Biochemist: The target is a DUF4180 domain-containing protein from Sphingobacterium: MLPKKVVKNFEEMENIKIEVYKIGNFEIAELTSRDDVVTNSEDGSDLVGNLYYHGAERVIVYEHNLAPSFFDLKSGLAGDILQKFSNYRLRLVIVGDFSAYTSNSLQDFIRESNKGRQVNFVKSKEEAIEVLSN

The starting minibinder is: SKEEKIKKLKNFIKKVANSKEYKNNPEVIKQLEEALKKFESGDSSLDEFIQAMFPVLLVKEAIIFFDLVDEL

Structural biologist: Every structure and outcome here comes from prediction, not from measurement.

Biochemist: What does Q51A do in the binder's third helix?

Structural biologist: The predicted effect is positive, and this mutant becomes the parent sequence. The starting binder has no reliable placement on the target, whereas this one settles with A51 just grazing target E112 and K115. Such light contact doesn't explain the gain by itself.

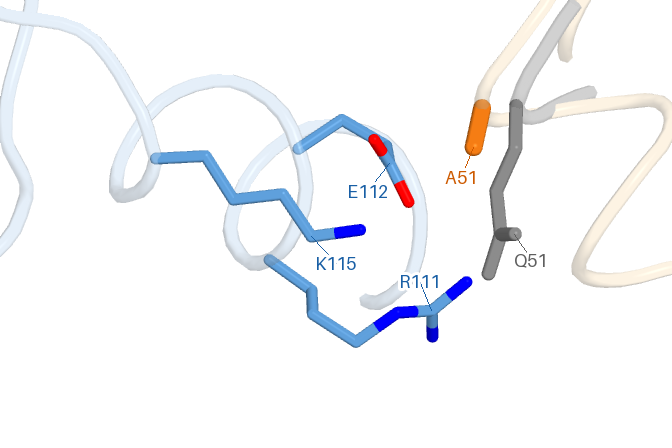
Q51A near target R111, E112 and K115, with the old side chain gray, the new one orange and target residues blue. These views use one predicted model apiece and draw its polar contacts as dashes; only those that persist from model to model count as bonds in the text.

Biochemist: How about F66Y and D70E, both in helix 4?

Structural biologist: Predicted affinity falls, so neither is kept. Binder F66 lies against target S105, D108, F109 and E112, and binder D70 against S105. With an added hydroxyl and a longer acid, the binder's position becomes uncertain. Either swap could be responsible.

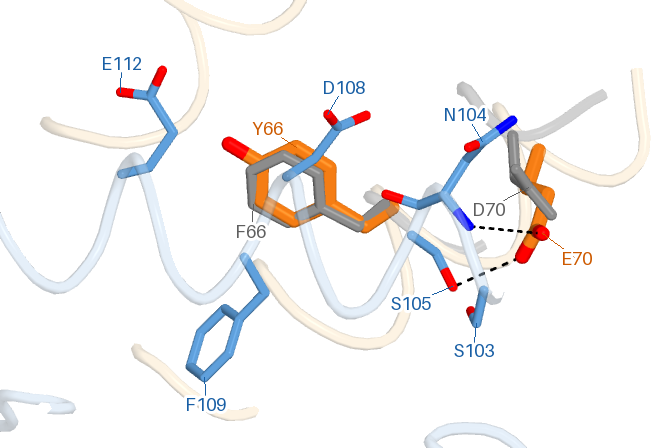
F66Y and D70E with target S103, N104, S105, D108, F109 and E112.

Biochemist: And D47S in helix 3, with L58W in the following loop?

Structural biologist: This mutant underperforms in silico. In the parent sequence, D47 forms a salt bridge with target R111, and L58 brushes target Q83. Serine removes the charge and tryptophan adds bulk, either of which might explain why no dependable complex emerges.

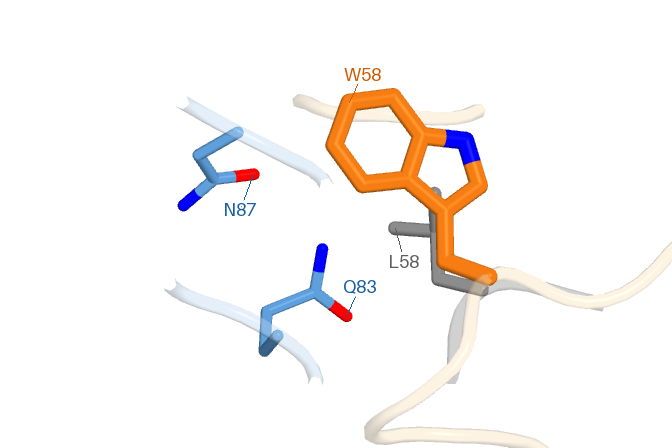
L58W beside target Q83 and N87.

Biochemist: What happens with A51G, D67E and D70F together?

Structural biologist: They are predicted to weaken binding, and the docking becomes unreliable. Binder D67, in helix 4, has a salt bridge to target K74 that a longer acid might disturb. Glycine also tends to loosen helices, and phenylalanine replaces a small acid beside polar target S105. The effects can't be separated.

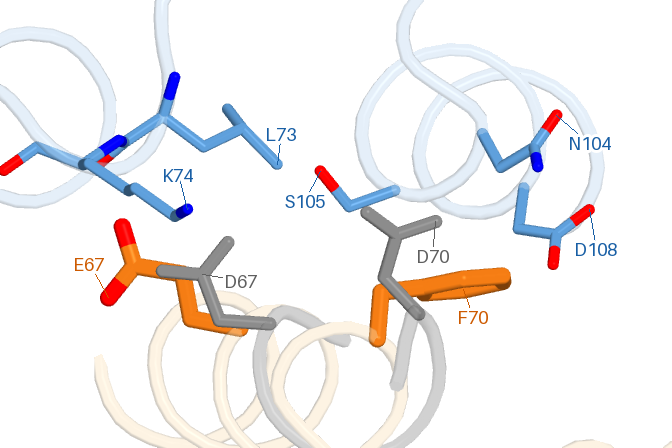
D70F and D67E with target L73, K74, N104, S105 and D108.

Biochemist: What about P55N, V59I and L72Q?

Structural biologist: Predicted affinity rises, and all three enter the parent sequence. In helix 4, I59 keeps valine's packing against target L82 and Q83 and its backbone hydrogen bond to Q83, and also reaches target F109. Elsewhere, binder D67 gains a hydrogen bond to target S105, while binder D70 meets target N104 and nears the like-charged D108. Fuller hydrophobic packing is a plausible cause. Binder positions 55 and 72 make no lasting contact before or after, but removing proline could also steady helix 3.

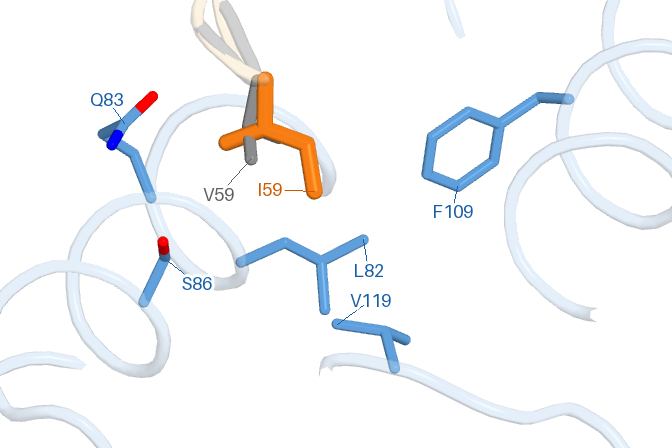
V59I among target L82, Q83, S86, F109 and V119.

Biochemist: How does A51E fare alongside D67A?

Structural biologist: It is a far better predicted binder, and both swaps carry forward. Where alanine hardly reached, E51 forms a salt bridge with target K115, despite the acidic target E112 nearby. Binder A67 gives up the hydrogen bond to target S105 and lightly touches L73, K74 and S105, while binder F66 slips off S105. The new charge pair may help, as may a nonpolar group near target L73, but neither swap is isolated.

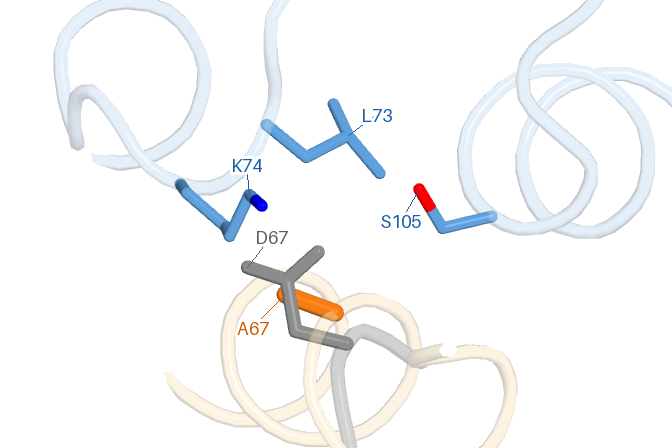
D67A beside target L73, K74 and S105.

Biochemist: Suppose helix 4 takes K60A, I63V and F66Y.

Structural biologist: Predicted affinity falls sharply, with no convincing bound arrangement. Binder K60 normally rests against target G79 and Q83, with a salt bridge to D80 and a backbone hydrogen bond to Q83. Binder I63 covers target L73, A78, G79 and F109. Alanine cannot keep that salt bridge, though the other swaps may contribute.

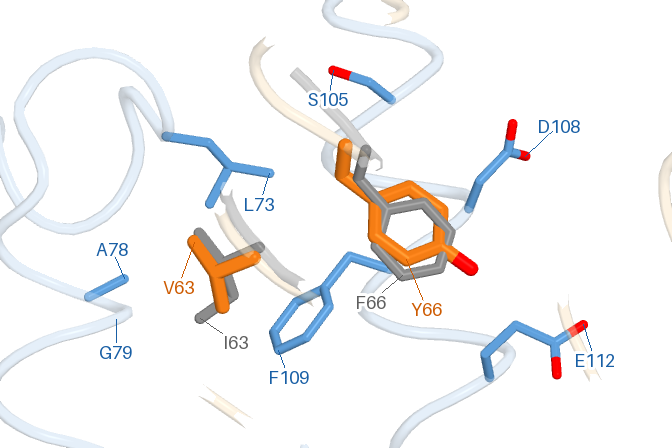
F66Y and I63V with target L73, A78, G79, S105, D108, F109 and E112.

Biochemist: And K60Q, I63L and F66Y at those same positions?

Structural biologist: The predicted effect is strongly negative, and the placement is again unresolved. Glutamine is long and polar but offers target D80 no positive charge. Leucine's different branching and tyrosine's hydroxyl, both near target F109, keep the cause ambiguous.

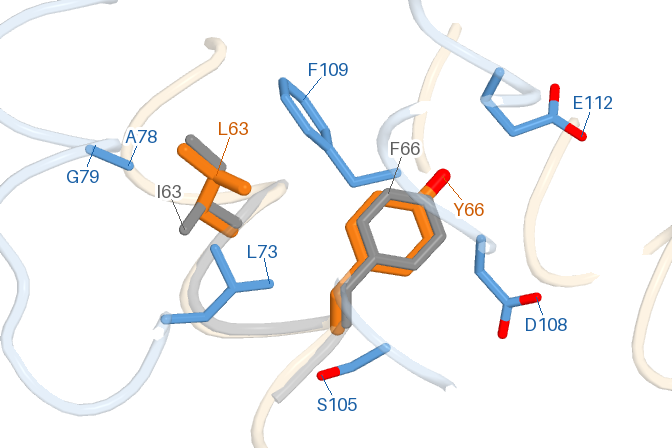
I63L and F66Y with target L73, A78, G79, S105, D108, F109 and E112.

Biochemist: What of F54W in helix 3, with Q72I at the tail?

Structural biologist: That mutant is a much poorer predicted binder. W54 meets target F109, E112 and S113 as phenylalanine does, and the tail still has no steady partner. However, binder D47 loses its salt bridge to target R111, and binder I50 loses its packing against target E112. Perhaps the larger ring displaces helix 3.

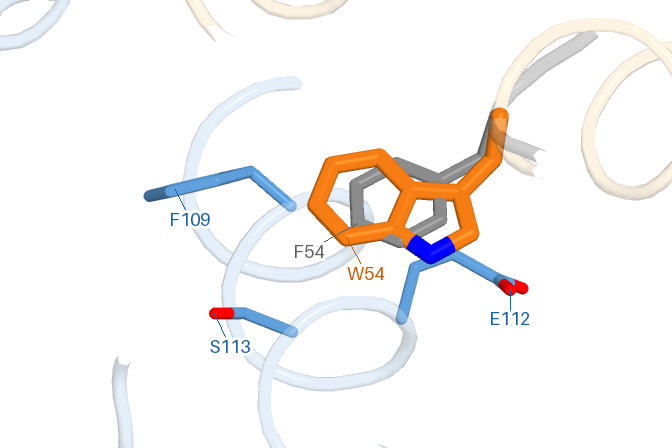
F54W against target F109, E112 and S113.

Biochemist: How do I50V and Q72K compare with the parent sequence?

Structural biologist: They underperform by a wide margin in silico. Binder I50, in helix 3, leans on target E112, which the shorter valine scarcely reaches. That lost packing may matter. Binder position 72 stays out of regular contact, although I can't exclude an effect of its new charge.

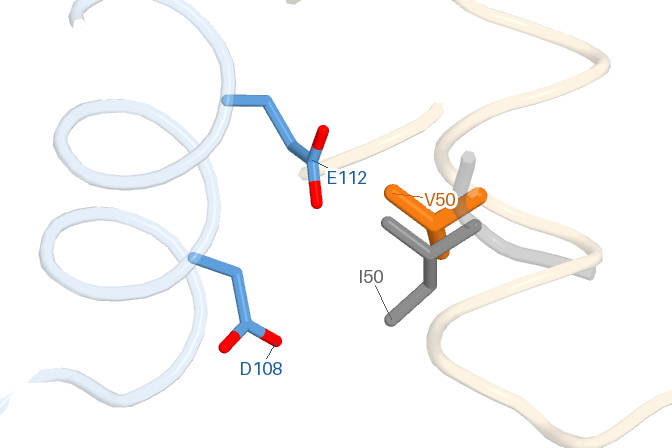
I50V near target D108 and E112.

Biochemist: What if F66Y comes with A67V?

Structural biologist: The pair is predicted to weaken binding. Binder Y66 keeps target D108 and F109 but trades E112 for packing and a backbone hydrogen bond with S105. Binder V67 sits more firmly on target L73 and K74. Meanwhile, binder D47, E51 and F54 part from target R111, E112 and S113, respectively, so the local gains may come at helix 3's expense.

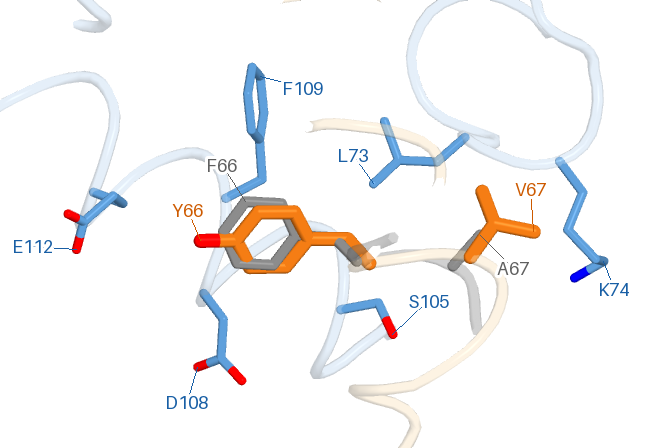
F66Y and A67V with target L73, K74, S105, D108, F109 and E112.

Biochemist: What does K60Q do alone?

Structural biologist: Predicted affinity falls steeply, and the binder can't be placed with confidence. This isolates the lysine's importance. Its salt bridge to target D80 is the likeliest reason, since a neutral amide cannot replace it.

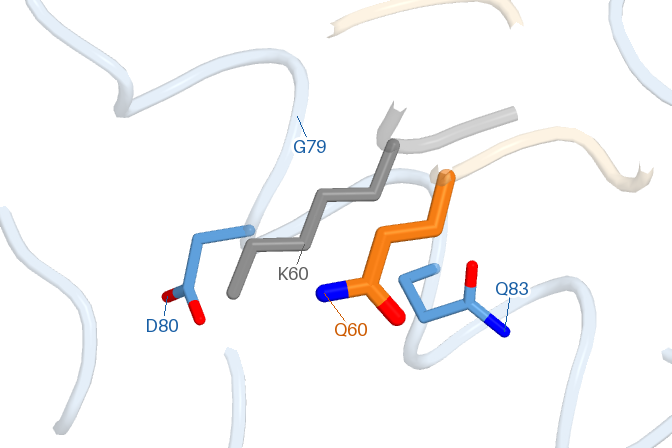
K60Q beside target G79, D80 and Q83.

Biochemist: And K60Q combined with D47E and F66W?

Structural biologist: The predicted effect is again strongly negative, with no clear binding mode. Losing the charge facing target D80 could suffice, so we learn little about a longer acid opposite target R111 or a bigger ring beside target F109.

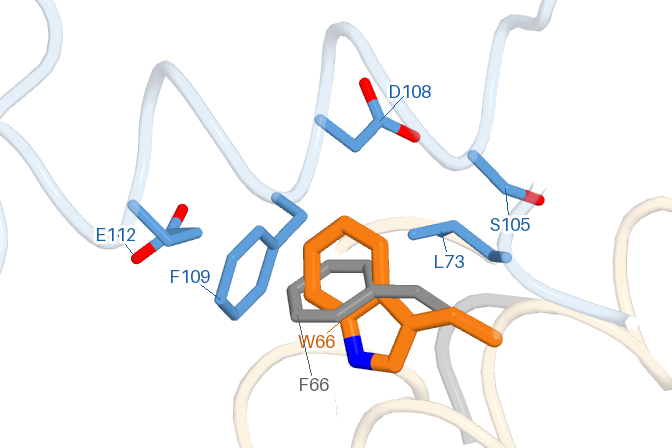
F66W with target L73, S105, D108, F109 and E112.

Biochemist: How about I63V by itself?

Structural biologist: Predicted affinity is essentially unchanged, and the parent sequence keeps isoleucine. Valine lets go of target A78 but holds L73, G79 and F109, suggesting that the A78 contact is dispensable.

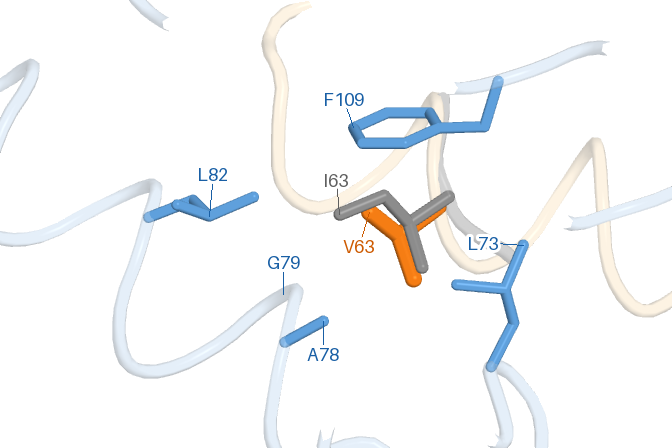
I63V among target L73, A78, G79, L82 and F109.

Biochemist: And I63M?

Structural biologist: It makes a poorer predicted binder. Methionine keeps isoleucine's partners and adds target L82, and binder F66 picks up target S105, but the salt bridge from binder D47 to target R111 disappears. A long, flexible side chain may seat the binder less well than a compact, branched one, even while touching more.

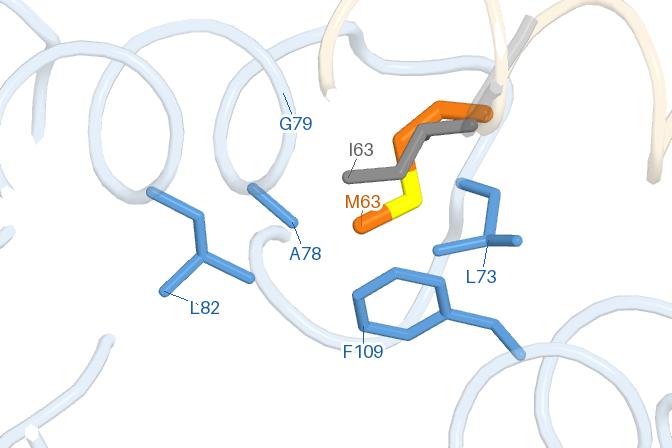
I63M among target L73, A78, G79, L82 and F109.

Biochemist: What comes of L58R with K60Y?

Structural biologist: They are predicted to weaken binding greatly, leaving no trustworthy complex. Binder L58 only skims target Q83, whereas binder K60 pairs with target D80. Tyrosine lacks that charge, and an arginine two positions away apparently doesn't compensate.

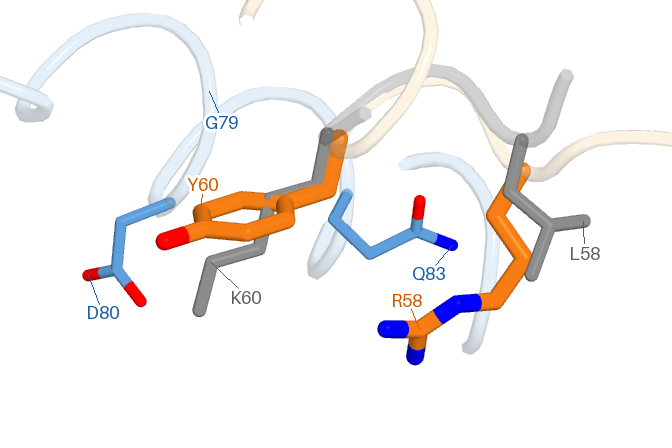
K60Y and L58R near target G79, D80 and Q83.

Biochemist: What about pairing I50V with F66Y?

Structural biologist: This mutant underperforms heavily in silico. Both positions lose target E112, although Y66 retains target D108 and F109. Binder D47 also separates from target R111, and binder D70 from target N104 and D108. Both helices seem to loosen their hold, but I can't apportion the blame.

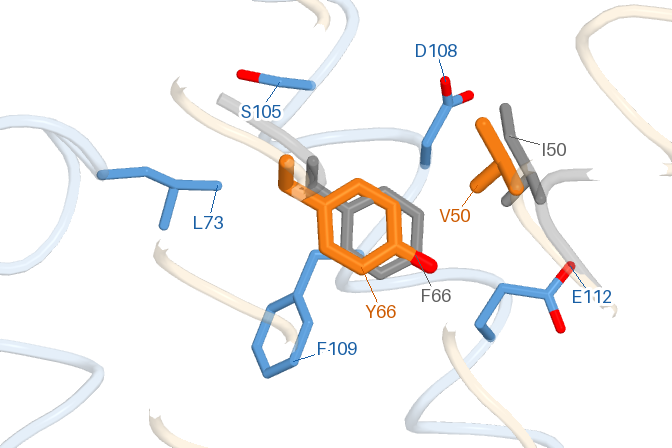
F66Y and I50V with target L73, S105, D108, F109 and E112.

Biochemist: And F54Y with I63V?

Structural biologist: It outperforms the parent sequence in silico and replaces it. Binder Y54 keeps target F109, E112 and S113, while binder V63 again gives up only target A78. Binder E51 now packs against target E112, and binder D47 approaches the like-charged target D108. Since I63V alone is neutral, tyrosine probably supplies the gain, possibly with valine's help, though the contacts show no specific role for its hydroxyl.

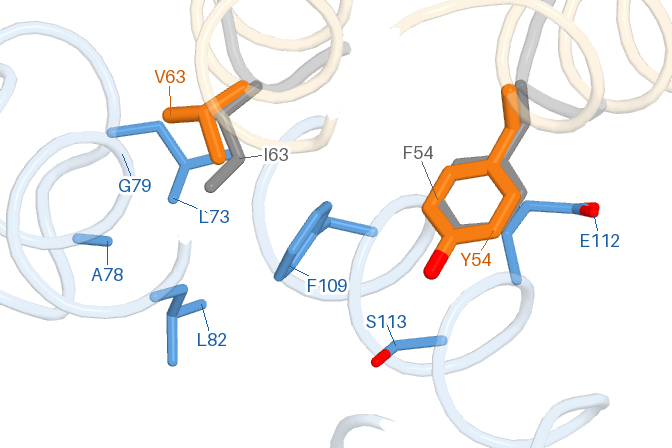
I63V and F54Y with target L73, A78, G79, L82, F109, E112 and S113.

Biochemist: How does Y54H with K60Q fare?

Structural biologist: Predicted affinity falls a long way. The smaller H54 keeps target E112 but loses F109 and S113. Binder Q60 retains its packing and its backbone hydrogen bond to target Q83, without the salt bridge to D80. Binder E51 and A67 also stop packing against target E112 and K74, respectively. K60Q is costly alone in the previous parent sequence, so histidine's share is uncertain.

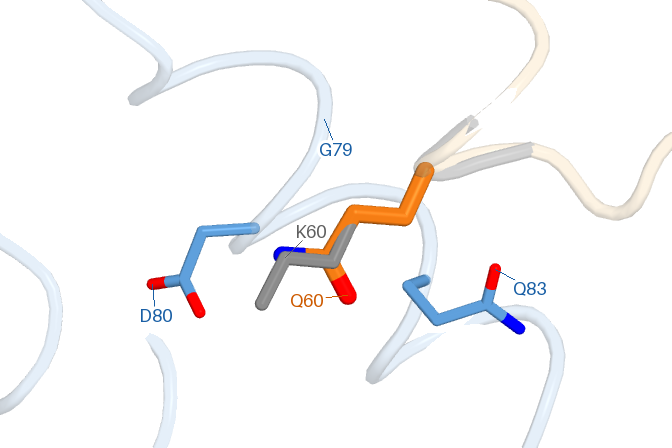
K60Q with target G79, D80 and Q83.

Biochemist: Which design comes out best overall?

Structural biologist: The one carrying Q51E, F54Y, P55N, V59I, I63V, D67A and L72Q. It is a far better predicted binder than the start, with a confidently modelled interface.

Its sequence is: SKEEKIKKLKNFIKKVANSKEYKNNPEVIKQLEEALKKFESGDSSLDEFIEAMYNVLLIKEAVIFFALVDEQ

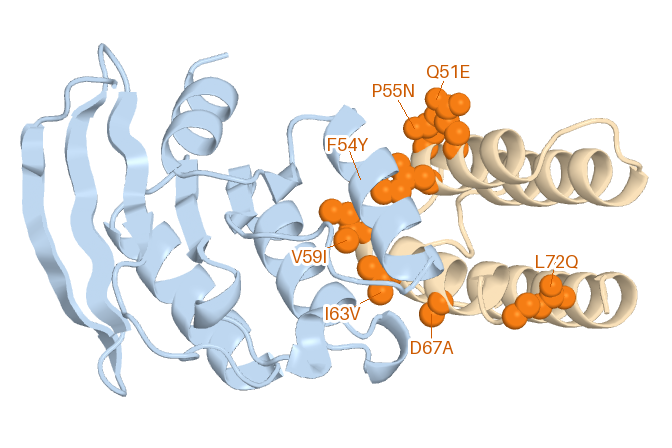
The whole final complex, with the target pale blue, the binder pale orange and side chains that differ from the start as orange spheres.

Biochemist: So what does this target want from a binder?

Structural biologist: The predictions favor a hydrophobic center bordered by charge pairs. Binder I59 and a compact valine or isoleucine at 63 cover the patch formed by target L73, L82 and F109, while binder Y54 and F66 lay rings against target F109 and E112. Lysine at binder position 60, facing target D80, is the best-supported requirement. Binder D47 and E51 supply acids for target R111 and K115, and binder I50, A67 and D70 complete the packing, though the evidence for these comes from combined swaps.

The predictions disfavor removing the charge at binder position 60 or putting methionine at 63. Less certainly, they argue against valine at 50, tryptophan or histidine at 54, and tyrosine or tryptophan at 66. They favor keeping both helices seated over adding contacts at any one spot.